# Fitting a nanobody to a small heat shock protein domain

The target is an SHSP (small heat shock protein) domain-containing protein from the Pentapetalae, a group of flowering plants, and the sequence used here may be just one domain of it. The site lies mainly along beta strands, with neighboring loops and a little helix.

Target sequence: MDVVESERNYVLTVEVPGVSSKDIRVEVSDQKLTVMGMRRAWKVSAFSNESIMSYHKREITQGPYQITWPLPTNVNKDRVSAEFVEGFLQIIVPKL

Starting nanobody: QVQLQESGGGLVQAGGSLRLSCAASGSTDGIIRTGWYRQAPGKLRELVAAIYSDGRLTYADSVKGRFTISRDNAKNTVYLQMNSLKAEDTAVYYCNADVRSGGILEFYWGQGTQVTVSS

A model of the two together, with the target as the first chain:
Amino acid sequence: MDVVESERNYVLTVEVPGVSSKDIRVEVSDQKLTVMGMRRAWKVSAFSNESIMSYHKREITQGPYQITWPLPTNVNKDRVSAEFVEGFLQIIVPKL
Amino acid sequence: QVQLQESGGGLVQAGGSLRLSCAASGSTDGIIRTGWYRQAPGKLRELVAAIYSDGRLTYADSVKGRFTISRDNAKNTVYLQMNSLKAEDTAVYYCNADVRSGGILEFYWGQGTQVTVSS
């Protein structure tokens, strides 16, 4: 996760490969911003009538993930929004 | 929960116009931002335009001056007016909403509506 600051905003850029946007939530508390999500199991589209016999390699992480950033005191927590950009989630945190 | 329903897609000649609608239902009081994304075959989904609850607007550079996003609060509906359409605007258009409930921001999507621009 990268965090940049501009005159009016902080912008968080979070990598979300293999995560559906419907599985992502952002919790904003007084002290921190938390990105929560679920990496769903991949599947093989070529297997229309087949099942997996065995795994020869199995290294892709699945399941829940969570990323946290301590909030500055000068932010407008009620106006946090996000954009989805090419496998990234960009969270816009306006300053007061 | 929020449900989003797109409408207004279809086939149109280059240079023509379409208006897309995104009707929101359910717990709509928490909507902070409603946006339009599009995805053409073989391409990544991209932001087209967004309208914020405070009235702020954003547009992709490729649509500035041709597309206009607007909102009718009485109908809980966001519109995308698409003018001077080009073949490159052919895509499935998705409505998306950022919804805050308590301290949680959640994201909702519609099913998409096809826009096809022919010569």

Numbering runs sequentially along each chain and follows no antibody scheme. All structures and binding outcomes here come from computation, not measurement. Each design is made from the best one so far, called the reference, and compared with it.

## 1. Y52H

What happens when a tyrosine in the binder's CDR2 loop becomes histidine? Predicted binding is stronger, and Y52H enters the reference. The tyrosine only grazes target S81 and E83, while the smaller histidine brushes S81 alone. Such faint contacts do not explain the gain.

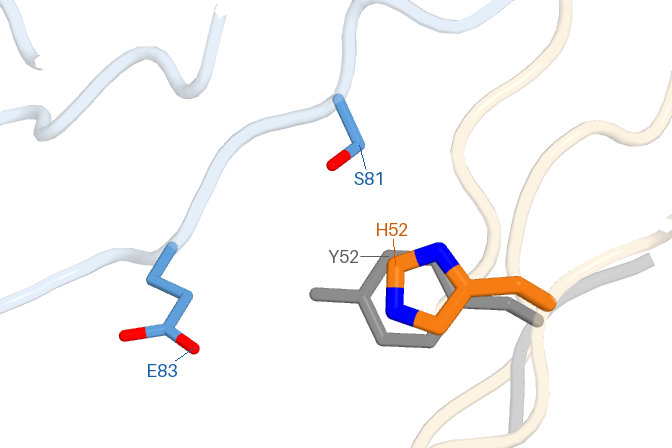
Y52H beside target S81 and E83, with the old side chain in gray, the new one in orange and target residues in blue. Only one of the repeated predictions is pictured each time, with dashes for its possible hydrogen bonds; the text goes by what most predictions agree on, which may be fewer bonds.

## 2. F107W

How does a larger aromatic ring fare in CDR3? F107W is strongly disfavored by the calculation and is set aside. Binder F107 rests against a hydrophobic patch formed by target I24, V26, A82 and F84. With tryptophan, the nanobody cannot be placed reliably, perhaps because the double ring is too bulky for the patch.

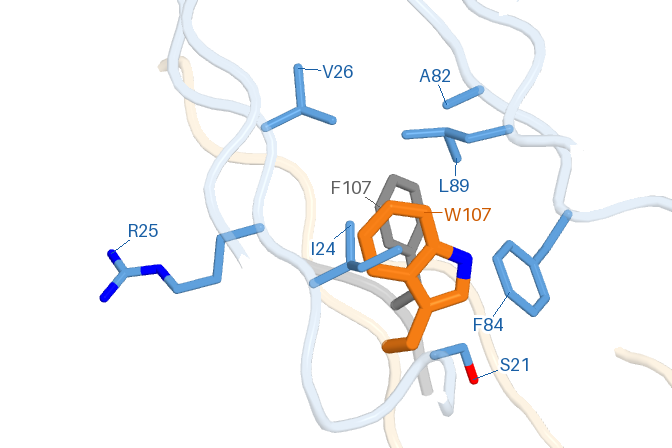
F107W with target S21, I24, R25, V26, A82, F84 and L89.

## 3. F107L

What about a smaller side chain at the same position? With F107L the modelled interaction gets weaker, so phenylalanine stays. No dependable pose emerges to show whether leucine reaches target I24, V26, A82 and F84. Since both replacements are hydrophobic, the patch seems to select for phenylalanine's size and flat shape as well.

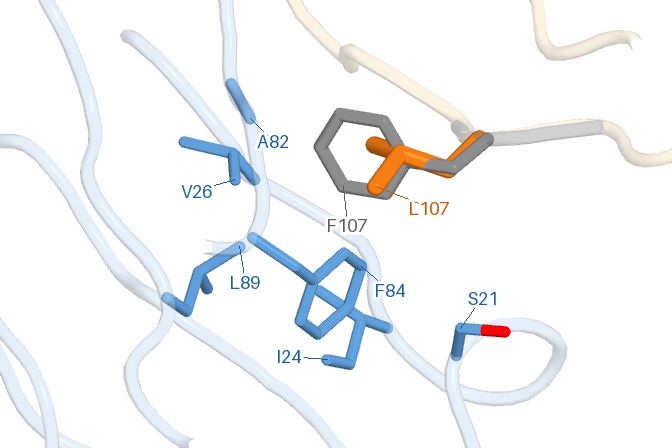
F107L with target S21, I24, V26, A82, F84 and L89.

## 4. I104V and F107W

Suppose the tryptophan comes with a second CDR3 swap, I104V? Predicted binding is much weaker, and neither swap is kept. In the reference, binder I104 lies against target R25 and E27 while F107 covers the hydrophobic patch; the new design has no trustworthy pose. F107W is very costly alone, so we cannot tell what valine contributes.

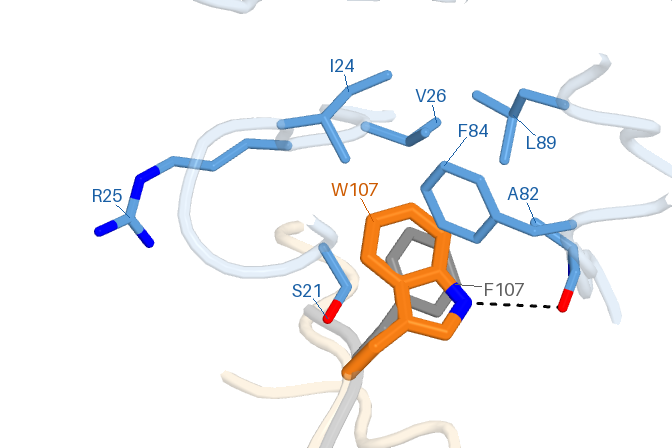
The F107W swap of this pair, with target S21, I24, R25, V26, A82, F84 and L89.

## 5. R100Y and I104R

What if CDR3 gives up one arginine and gains another, through R100Y and I104R? The predicted effect is strongly negative, and the reference stands. Binder R100 normally forms a salt bridge with target D78, and I104 leans on target R25 and E27. An arginine at 104 might be repelled by R25, or tyrosine might fit poorly at 100. With two swaps and an uncertain pose, neither can be singled out.

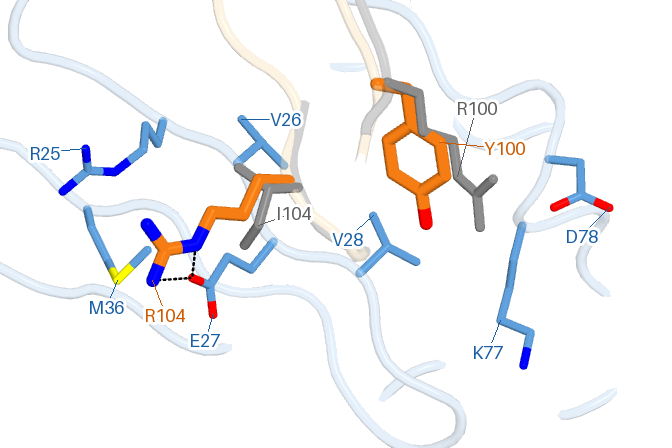
R100Y and I104R with target R25, V26, E27, V28, M36, K77 and D78.

## 6. T58K

What does an added positive charge do in CDR2? T58K is favored by the calculation and carried forward. Threonine makes no lasting contact with the target, whereas the longer lysine reaches target E83 and forms a salt bridge. Binder R33 loses its own bridge to that glutamate, so the gain may reflect a better placed partner for the acid.

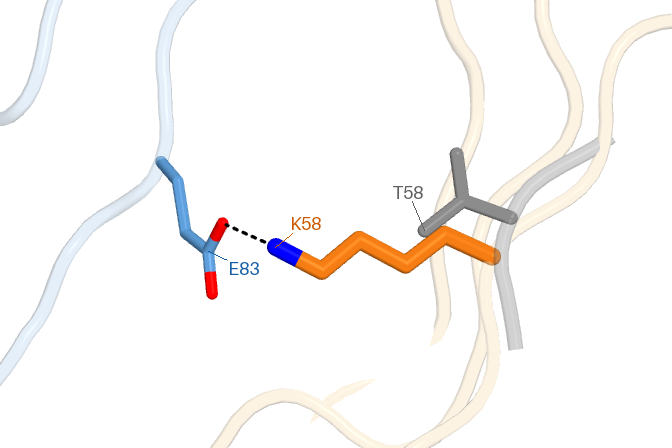
T58K with target E83.

## 7. L105Y

How does tyrosine compare with leucine in the middle of CDR3? L105Y leaves predicted binding about the same, and the reference keeps leucine. Both residues hydrogen bond to target V26, backbone to backbone, and nestle against V26 and V80. Tyrosine trades contact with target S81 for V28 and adds hydrogen bonds to the backbone of K77 and V80. Those bonds may only repay the cost of taking its hydroxyl out of water.

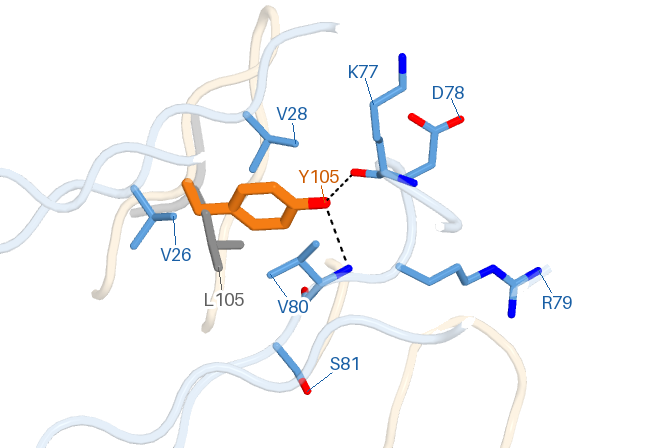
L105Y with target V26, V28, K77, D78, R79, V80 and S81.

## 8. D29S and D98N

What follows from neutralizing two aspartates, with D29S in CDR1 and D98N in CDR3? The modelled interaction gets stronger, and both swaps join the reference. Binder position 29 has no persistent target contact either way, and N98 keeps the aspartate's hydrogen bond to the backbone of target A82. Binder R33 regains its salt bridge to target E83, while binder L47 loses touch with that residue. Shedding negative charge plausibly suits a site bearing D78 and E83, though neither swap can take the credit alone.

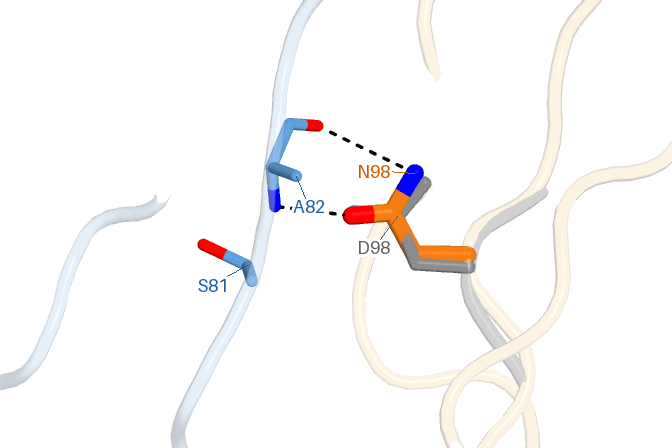
The D98N swap with target S81 and A82.

## 9. V99T and R100L

How do the neighboring CDR3 swaps V99T and R100L work together? The predicted effect is roughly neutral, so the reference is unchanged. Neither valine nor threonine at 99 engages the target steadily. Leucine at 100 still lies against target D78 but cannot form arginine's salt bridge. Elsewhere, binder I32 and F107 gain contact with target S81 and L89 respectively, while binder I104 loses target R25. Gains and losses may cancel.

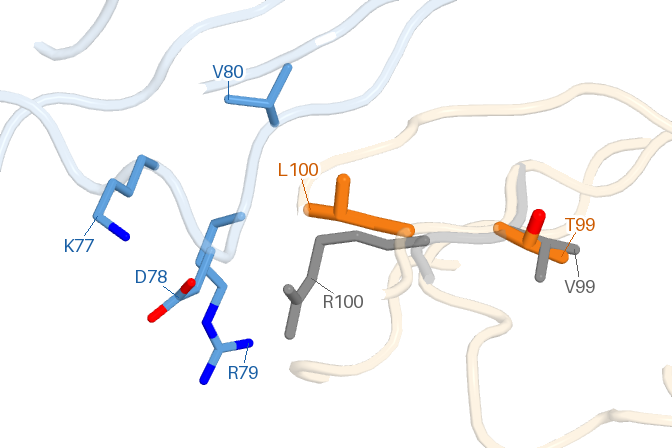
V99T and R100L with target K77, D78, R79 and V80.

## 10. L105R

What happens when binder position 105 carries a charge? L105R makes predicted binding far weaker and is dropped. Leucine sits against target V26, V80 and S81, with its backbone bonded to V26, but the arginine design finds no convincing placement. Because bulky tyrosine is tolerated here, the likelier problem is burying a charge between valines.

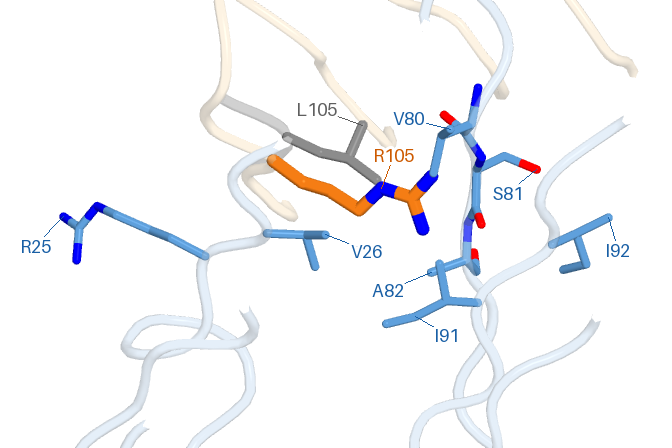
L105R laid onto the reference pose, with target R25, V26, V80, S81, A82, I91 and I92.

## 11. R100K

Does it matter which basic residue occupies binder position 100? With R100K the modelled interaction is essentially unchanged, and the swap is not adopted. Lysine preserves the salt bridge to target D78, gives up arginine's packing there and adds a hydrogen bond to the backbone of target K77. The two appear about equally suited to this loop.

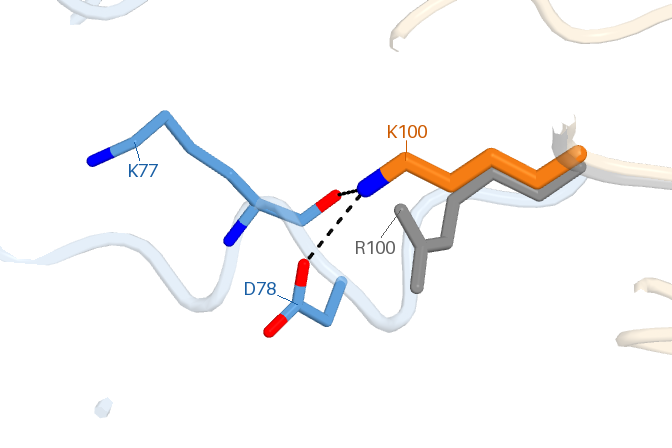
R100K with target K77 and D78.

## 12. I104S

How does a small polar residue do at binder position 104? The predicted effect of I104S is negative, so isoleucine remains. Serine makes a hydrogen bond to target E27 but loses isoleucine's packing against R25 and E27. These charged residues have nonpolar stems, and covering them is probably worth more than a bond that water can also supply.

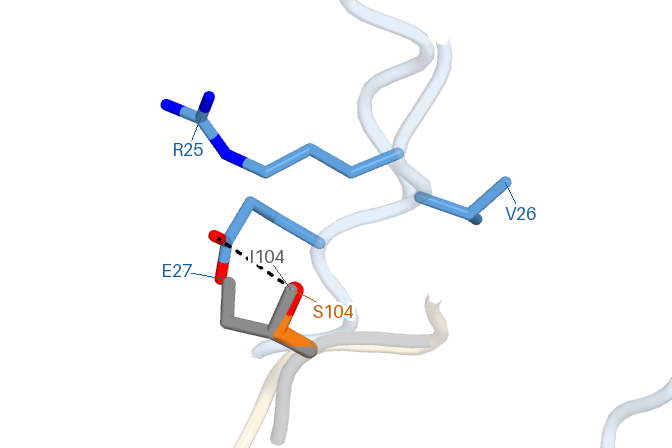
I104S with target R25, V26 and E27.

## 13. I32F

What does an aromatic ring bring to CDR1? I32F is heavily disfavored by the calculation and left behind. Isoleucine only skims target D78 through S81, whereas phenylalanine presses on S81. Meanwhile, binder S53 loses its hydrogen bond to target R79, and binder R56 comes close to that same positive residue. Binder R100 exchanges its salt bridge for hydrogen bonds to the backbone of target D78 and V80. The ring seems to gain its contact by disturbing its neighbors.

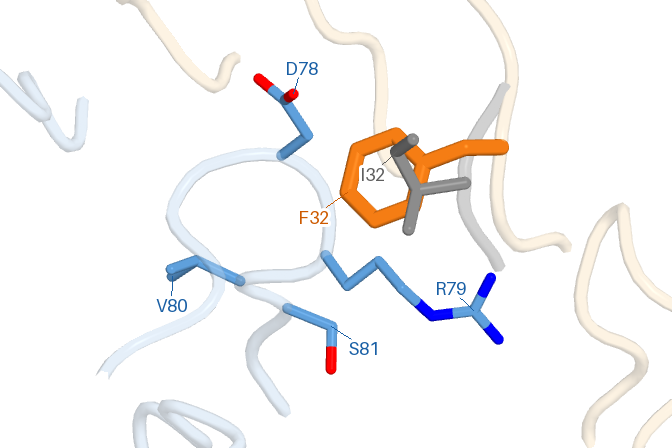
I32F with target D78, R79, V80 and S81.

## 14. I104Y and F107W

What if CDR3 takes two large aromatics, I104Y and F107W? The modelled interaction gets much weaker, and the reference holds. Binder I104 ordinarily covers target R25 and E27, and F107 the hydrophobic patch, but this design yields no reliable arrangement. Every design containing F107W has fared poorly, so tryptophan could account for the loss, leaving tyrosine's effect unknown.

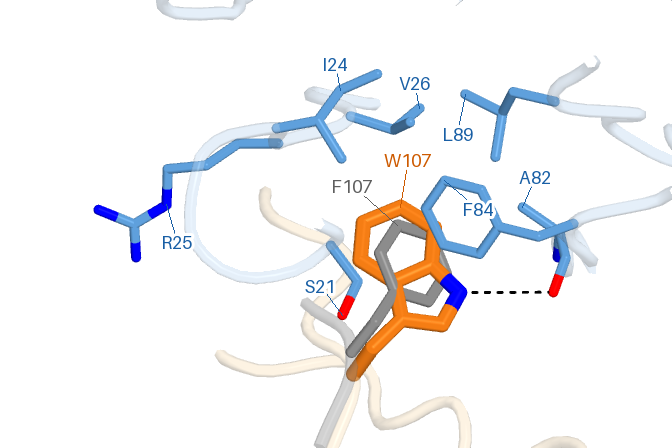
F107W from this pair, among target S21, I24, R25, V26, A82, F84 and L89.

## 15. G103P and E106P

How does CDR3 respond to two prolines, G103P and E106P? Predicted binding is far weaker, and both are discarded. In the reference, binder G103 pairs its backbone with target V28, while binder E106 lies against target R25 and forms a salt bridge with it. The new pose is too uncertain to read. Proline restricts the backbone and lacks an amide hydrogen, so either swap could spoil pairing with the target strand; E106P also removes a charge.

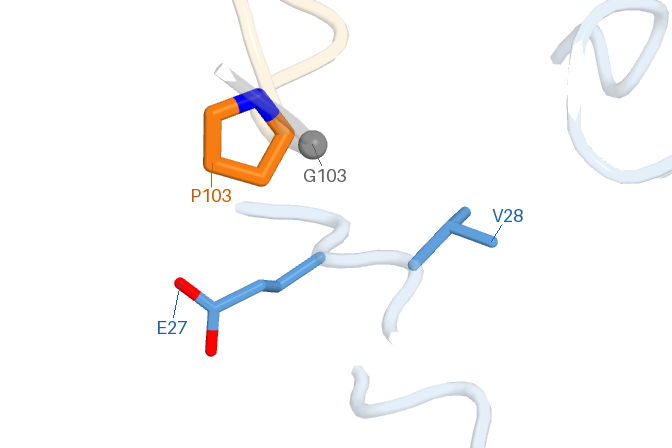
The G103P swap with target E27 and V28.

## 16. R100L

What does R100L do on its own? The predicted effect is positive, and this design becomes the reference. Leucine keeps contact with target D78 without the salt bridge, and binder F107 now reaches target L89 as well. The bridge appears dispensable, and fuller hydrophobic packing may explain the gain. Design 9 differs only by V99T, which suggests that threonine offsets leucine's benefit there.

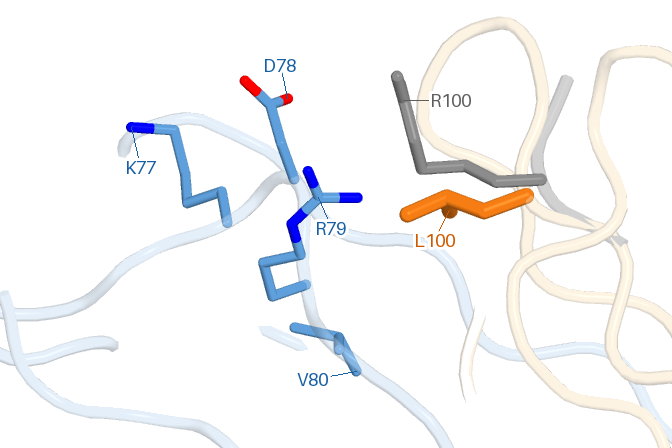
R100L with target K77, D78, R79 and V80.

## 17. N96P

What about a proline at the base of CDR3? N96P is strongly disfavored by the calculation and is not kept. Asparagine makes only glancing contact with target F84, and proline has no stable target contact. Farther along, binder E106 loses its packing against target R25, and binder F107 parts from target L89. These distant losses suggest that proline distorts the loop.

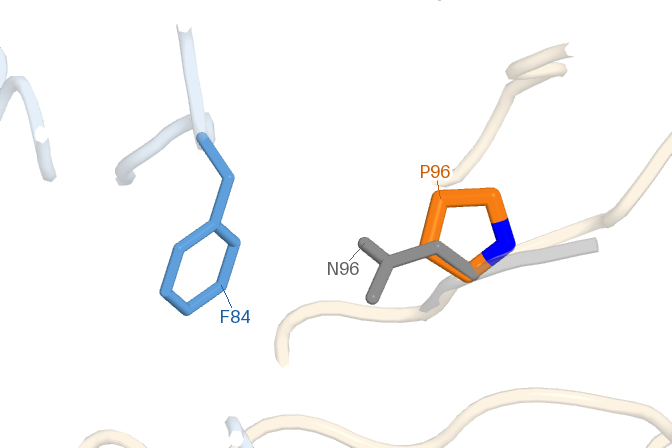
N96P with target F84.

## What this target wants from a binder

The best design overall is design 16, which carries D29S, Y52H, T58K, D98N and R100L. Its predicted binding is far stronger than the starting nanobody's, although confidence in the modelled interface is moderate.

Final sequence: QVQLQESGGGLVQAGGSLRLSCAASGSTSGIIRTGWYRQAPGKLRELVAAIHSDGRLKYADSVKGRFTISRDNAKNTVYLQMNSLKAEDTAVYYCNANVLSGGILEFYWGQGTQVTVSS

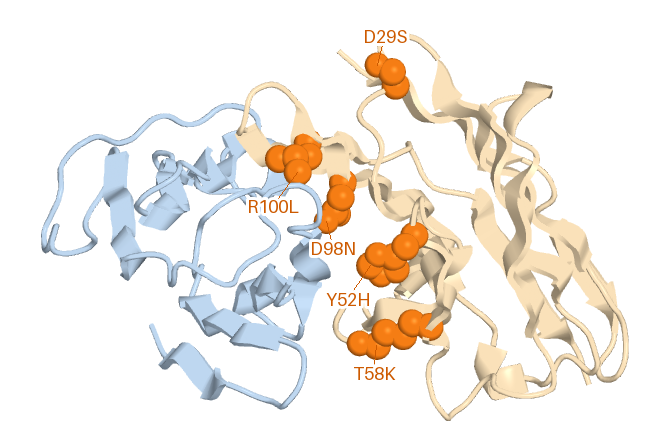
The whole final complex, with the target in pale blue, the binder in pale orange and side chains that differ from the start as orange spheres.

The predictions favor a CDR3 that runs along the target strand, with binder G103 and L105 bonded to the backbone of target V28 and V26. They prefer phenylalanine at 107 for the hydrophobic patch, isoleucine over serine at 104, and leucine or tyrosine at 105. At 100, leucine is favored over a basic residue, provided valine stays at 99.

Around this core, binder R33 and K58 pair with target E83, binder N98 bonds to the backbone of target A82, and binder S53 bonds to target R79. The framework's Y37 and W109 rest against target F84, though no swap tests them. Histidine at 52 is favored, as is neutralizing 29 and 98 together.

The calculations argue against tryptophan or leucine at 107, arginine at 105, phenylalanine at 32, and proline at 96 or at 103 and 106 together. Overall, they favor well-fitted nonpolar side chains on an undisturbed CDR3 backbone, with positive charge facing target E83.